# Nanobody variants against tRNA 2-thiouridine synthesizing protein A

The target was tRNA 2-thiouridine synthesizing protein A from Hyphomicrobiales.

Target sequence: MSQDDCRSPVPDRVLDCRGLACPLPVLRARKALAGLAAGKTLLVEATDPMAAIDLPHLARQDGHVLLHQERDGPAERPVLRFLIRRGSGAGPA

Starting nanobody, numbered sequentially along the chain: QVQLQESGGGLVQAGGSLRLSCAASGSISSRYNMTWYRQAPGKQREWVATMDYYGNPHYASSVEGRFTLSRDNAKNTVYLQMNSLKPEDTAVYYCNLLQGLRQYWGQGTQVTVSS

All structures and binding outcomes here were predicted from modeled complexes, not measured.

## 1. Leu101Asp

Leu101, in the binder's CDR3, packed against target Pro9, His68 and Leu83. The Leu101Asp variant was predicted to bind far less strongly than the baseline, here the starting design. No reliable complex emerged, probably because a carboxylate is costly to bury against proline and leucine.

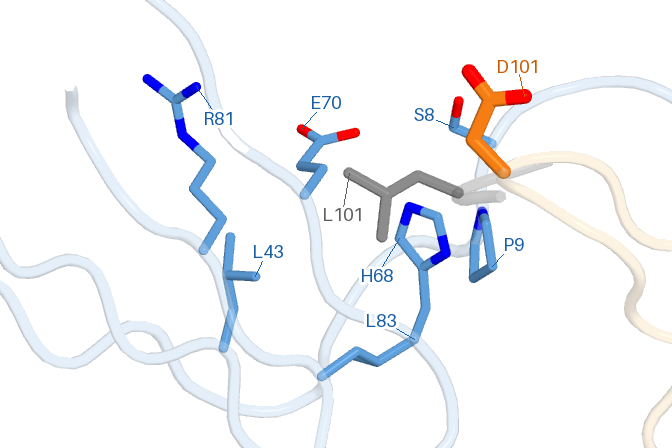
Leu101Asp near target Pro9, His68 and Leu83, with the old side chain gray, the new one orange and target residues blue. Only one of the repeated predictions is pictured each time, with dashes for its possible hydrogen bonds; a bond that most other predictions lack is treated as absent in the text.

## 2. Gln103Phe

Further along CDR3, Gln103 rested on target Pro9. For predicted binding, Gln103Phe made the binder far inferior to the baseline. The model could not place it with confidence. Aromatic rings often stack well on proline, but this one may have been too bulky or rigid for the site.

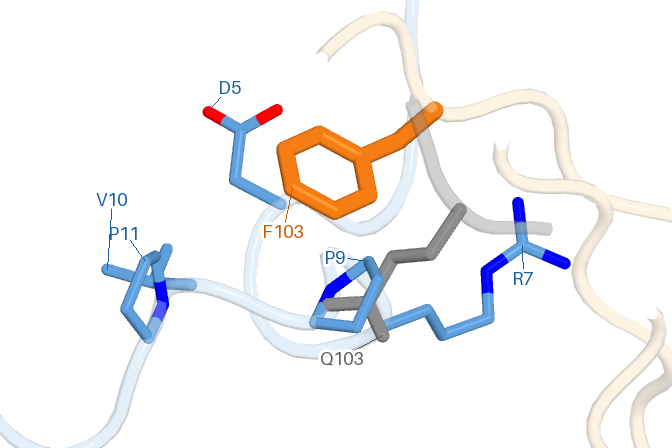
Gln103Phe beside target Arg7, Pro9 and Val10.

## 3. Asn33Tyr

Asn33 in CDR1 packed on target Leu67 and hydrogen-bonded to its backbone. The predicted call for Asn33Tyr was a large reduction in binding. The pose became uncertain, suggesting that a long phenol could not reproduce the small amide's bond to the target strand.

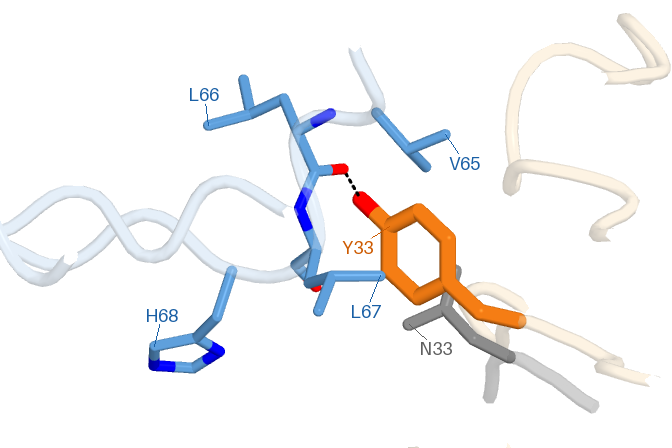
Asn33Tyr beside target Val65, Leu66, Leu67 and His68.

## 4. Leu101Gly

This mutation removed the binder side chain that touched target Pro9, His68 and Leu83. In the model, the variant seemed to bind much more weakly than the baseline. It had no dependable pose. Glycine likely left the hydrophobic patch uncovered and loosened CDR3.

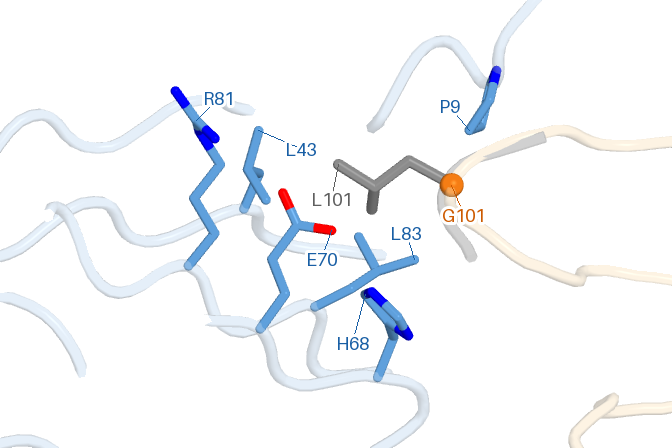
Leu101Gly, laid onto the earlier design's pose, near target Pro9, His68 and Leu83.

## 5. Leu101Pro

Proline replaced the same CDR3 leucine, which lay against target Pro9, His68 and Leu83. Leu101Pro was expected to make a far poorer binder than the baseline. No convincing arrangement was found. Although nonpolar, proline has little reach and restricts the backbone, and either property could have spoiled the fit.

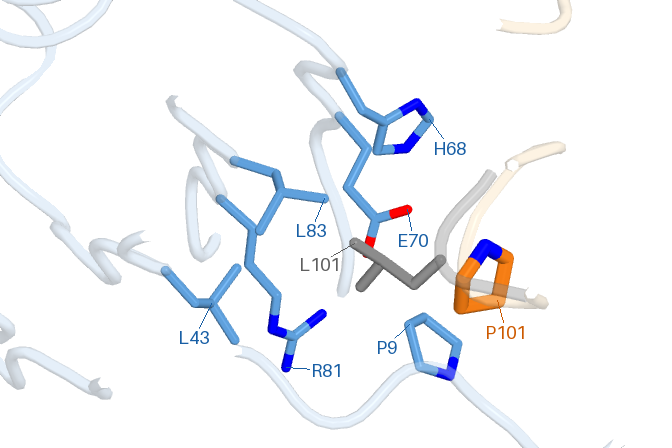
Leu101Pro, laid onto the earlier design's pose, near target Pro9, His68 and Leu83.

## 6. Asn33Phe

Phenylalanine replaced the CDR1 asparagine that bonded to the backbone of target Leu67. The computed effect was a steep drop in binding. As with tyrosine, docking was unreliable, which pointed to ring bulk or the missing amide more than to tyrosine's hydroxyl.

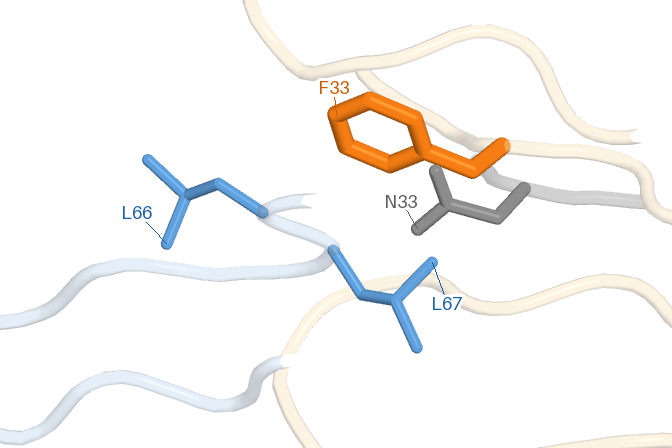
Asn33Phe beside target Leu66 and Leu67.

## 7. Gln103Glu

This mutation put a negative charge on the CDR3 glutamine that lay against target Pro9, keeping its shape. The variant was predicted to bind more strongly than the baseline and replaced it.

Glu103 kept the Pro9 contact and formed a backbone-to-backbone hydrogen bond with target Arg7. Binder Arg102 gained packing on target Cys6, while binder Leu98 and Leu101 lost contact with target Leu83. CDR3 apparently settled closer to the target's N-terminal loop. Attraction to Arg7 may have helped, although no salt bridge appeared.

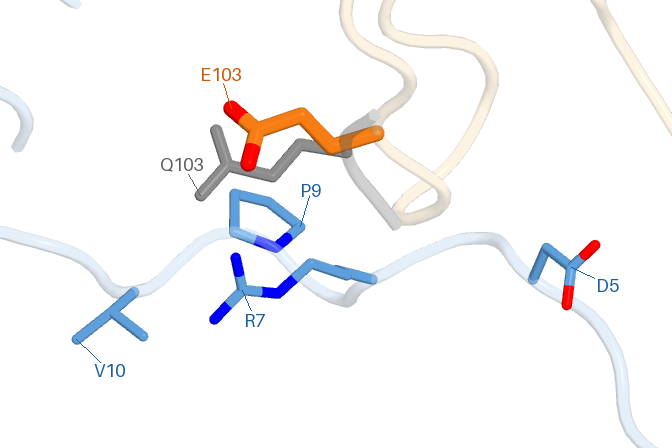
Gln103Glu beside target Asp5, Arg7 and Pro9.

## 8. Gly100Ile

Gly100 in CDR3 only grazed target His68. In terms of modeled binding, Gly100Ile left the binder inferior to the Gln103Glu baseline. Isoleucine also just brushed His68, so the contacts did not explain the loss. A branched residue may have hindered a loop shape that glycine allowed.

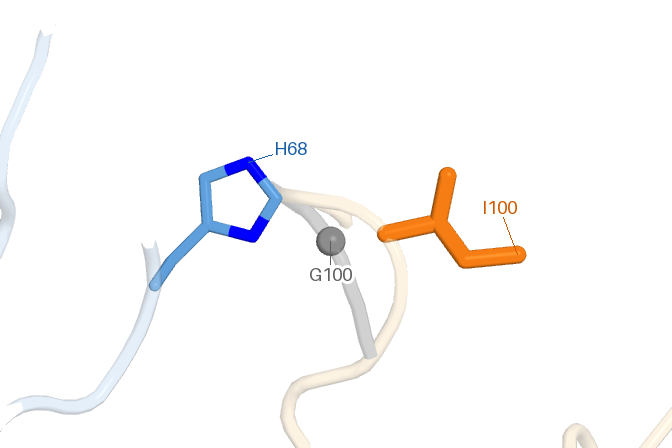
Gly100Ile beside target His68.

## 9. Tyr53Asp

In the baseline, Tyr53 of CDR2 packed on target Leu67. The prediction for Tyr53Asp was reduced binding. Asp53 made no lasting contact with the target. It was presumably too short to replace the ring's packing, and a carboxylate cannot donate hydrogen bonds to backbone carbonyls.

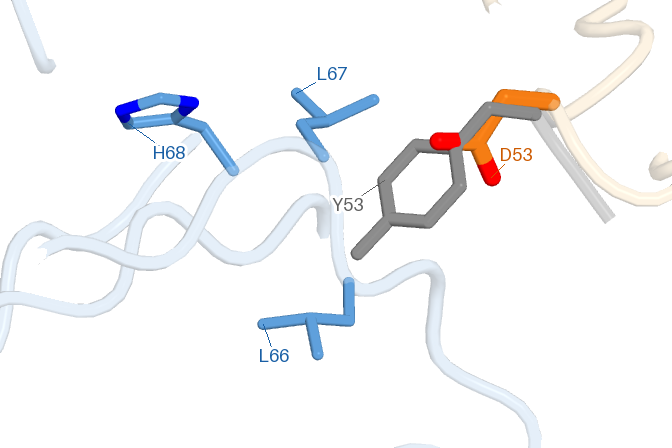
Tyr53Asp near target Leu66, Leu67 and His68.

## 10. Tyr53Arg

Arginine replaced the same CDR2 tyrosine that leaned on target Leu67. This variant was expected to bind more strongly than the baseline, so Tyr53Arg was carried forward with Gln103Glu.

Arg53 hydrogen-bonded to the backbone of target Leu67 and packed on target His68. Given the aspartate result, the position seemed to reward reach and hydrogen-bond donors, which suit the exposed edge of a strand.

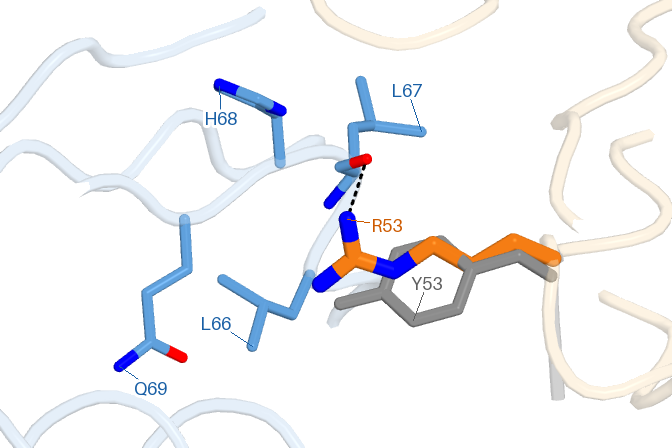
Tyr53Arg beside target Leu66, Leu67, His68 and Gln69.

## 11. Leu101Phe

By now, binder Leu101 touched target Pro9 and His68 but no longer Leu83. For predicted binding, Leu101Phe put the binder on par with the baseline, and it was not adopted.

The ring retained those contacts and also reached target Ser8, Leu43 and Leu83. Unlike aspartate, glycine and proline, it plausibly preserved the nonpolar bulk this site needed. The contacts did not show why wider packing brought no gain.

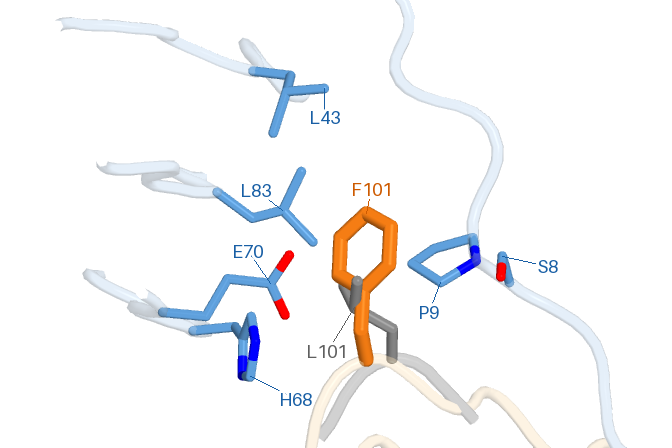
Leu101Phe among target Ser8, Pro9, Leu43, His68 and Leu83.

## 12. Asn33Leu

Binder Asn33, which packed on target Leu67 and bonded to its backbone, was changed to a nonpolar residue of similar shape. The computed call was sharply reduced binding. The complex could not be modeled with confidence. Since leucine fared like the aromatics, losing the amide's hydrogen bond was a likelier common cause than bulk alone.

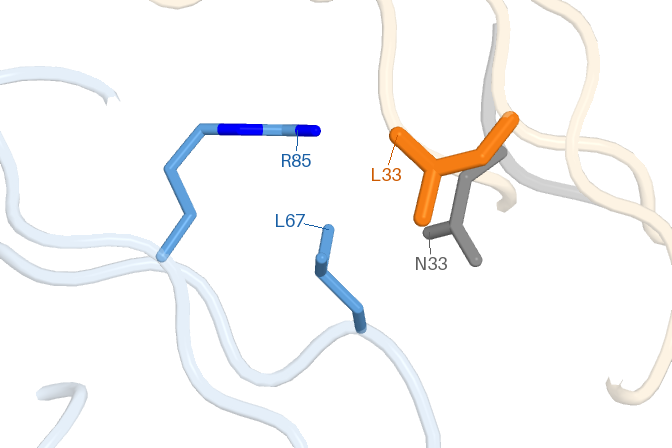
Asn33Leu near target Leu67 and Arg85.

## 13. Tyr104Asp

Tyr104, at the end of CDR3, packed on target Asp4 in this baseline. The Tyr104Asp variant was predicted to bind far less strongly.

Even so, Asp104 formed a salt bridge with target Arg7, and binder Leu101 gained a backbone hydrogen bond to target Ser8. An ion pair in a probably exposed loop may have been worth less than the ring's packing. Target Asp4 and Asp5 could also have repelled the new charge.

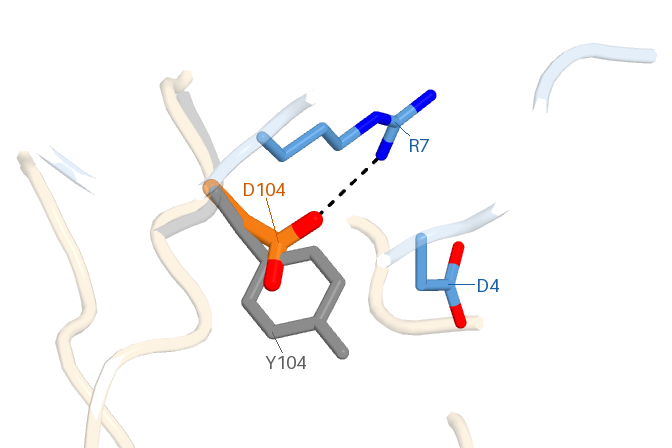
Tyr104Asp near target Asp4 and Arg7.

## 14. Leu98Arg

Leu98 in CDR3 packed against target Pro9 and Leu67. In modeled binding, Leu98Arg made the binder much worse than the baseline. No trustworthy pose remained. A long, charged side chain probably could not be accommodated between these nonpolar residues.

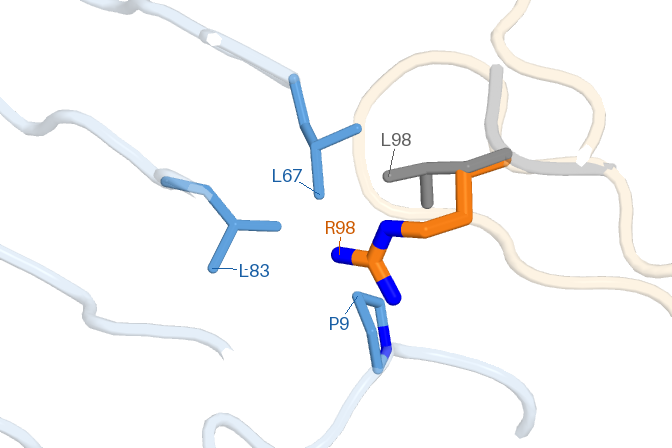
Leu98Arg, laid onto the earlier design's pose, near target Pro9, Leu67 and Leu83.

## 15. Glu103Thr

Binder Glu103 packed on target Pro9 and shared a backbone hydrogen bond with target Arg7. Glu103Thr was predicted to reduce binding.

Thr103 still touched Pro9, but the Arg7 bond disappeared and binder Leu101 regained target Leu83. This partly reversed the changes seen with Gln103Glu. The side chain thus seemed to influence where the CDR3 backbone sat, with glutamate preferred over glutamine, threonine and phenylalanine.

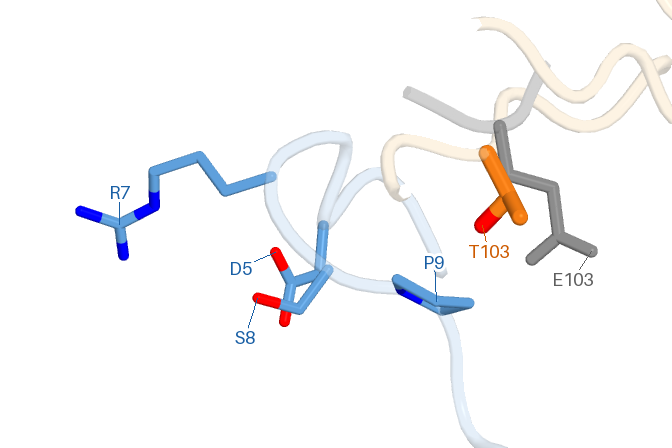
Glu103Thr beside target Arg7, Ser8 and Pro9.

## 16. Asp52Leu

Asp52 in CDR2 made only glancing contact with target Val65. The Asp52Leu variant was computed to bind much more weakly than the baseline. Its placement was uncertain, a result that so small a contact did not explain. Aspartate may have supported the shape of CDR2 through hydrogen bonds within the binder.

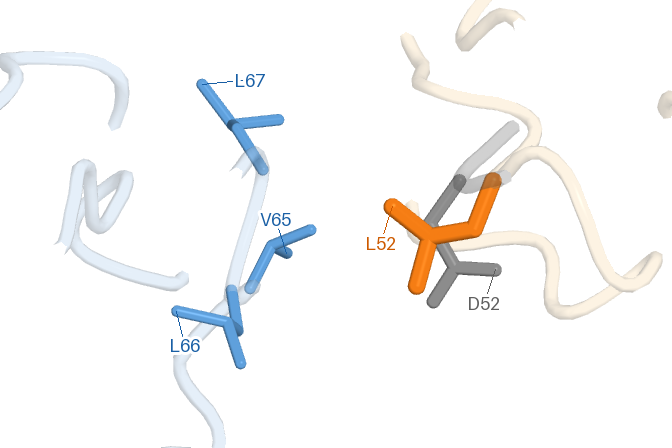
Asp52Leu near target Val65, Leu66 and Leu67.

## 17. His58Phe+Leu101Phe

His58 in CDR2 packed on target Val65, and Leu101 in CDR3 on target Pro9 and His68. In predicted binding, His58Phe+Leu101Phe made the binder superior to the baseline, and both mutations were kept.

Phe58 stayed on Val65, while Phe101 touched target Ser8, Pro9, His68 and Leu83. A less polar ring may have suited the valine better. Leu101Phe alone had been neutral, so His58Phe presumably contributed, but it was never tested singly and the gain may have required both.

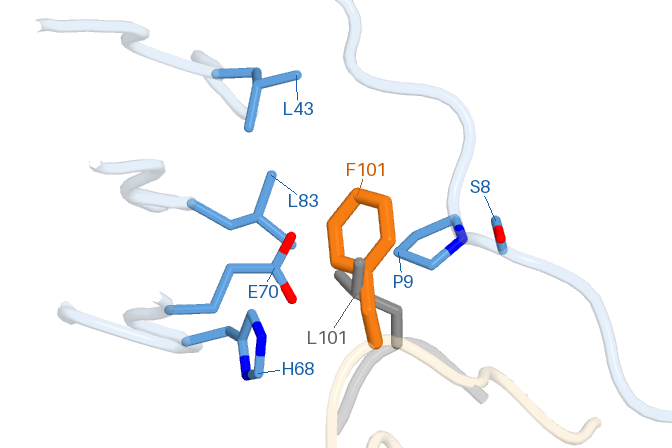
Leu101Phe, one mutation of the pair, among target Ser8, Pro9, His68 and Leu83.

## The best design

The best design was Tyr53Arg+His58Phe+Leu101Phe+Gln103Glu. It had a confidently modeled interface and was predicted to bind far better than the starting nanobody.

Final sequence: QVQLQESGGGLVQAGGSLRLSCAASGSISSRYNMTWYRQAPGKQREWVATMDRYGNPFYASSVEGRFTLSRDNAKNTVYLQMNSLKPEDTAVYYCNLLQGFREYWGQGTQVTVSS

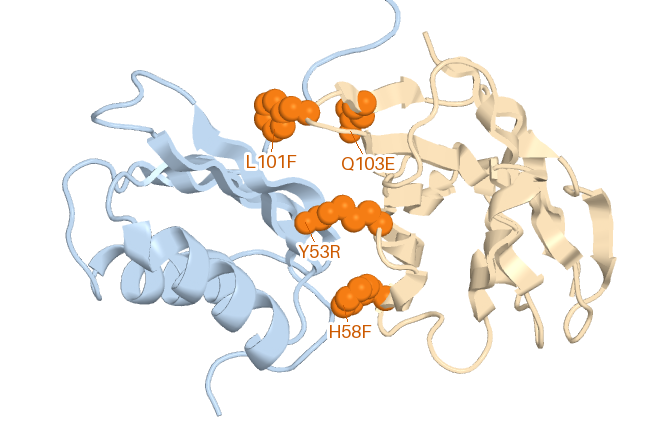
The whole final complex, with the target pale blue, the binder pale orange and side chains that differ from the start shown as orange spheres.

## What the target wants from a binder

Along the target strand from Val65 to His68, the predictions favored side chains that could hydrogen-bond to the backbone. Binder Asn33 bonded to target Leu67, and none of its aromatic or aliphatic replacements was tolerated. Position 53 did best with a long donor, and in the final model Arg53 reached the backbone of both Leu66 and Leu67. Binder Phe58 covered target Val65, though its benefit was seen only alongside Phe101.

Around target Pro9, the predictions favored nonpolar bulk: leucine at binder position 98, and leucine or phenylalanine at 101. Against the rest of the N-terminal loop, they favored Glu103, whose backbone paired with target Arg7, and Tyr104, which finally rested on target Cys6 along with binder Arg102.

Other contacts in the final model were never tested by mutation. Binder Tyr37 and Thr50 hydrogen-bonded to target Arg85, and binder Trp47 packed on target Ala38, Gly39 and Arg85. Binder Tyr59 and Ser61 made backbone hydrogen bonds with target Ser88.

The predictions argued against charge at binder positions 98 and 101, glycine or proline at 101, phenylalanine or threonine at 103, and aspartate at 53 or 104. They also favored keeping binder Asp52 and Gly100, where hydrophobic replacements did worse even though the original residues had hardly touched the target. Added contacts alone, even a salt bridge, did not guarantee better predicted binding.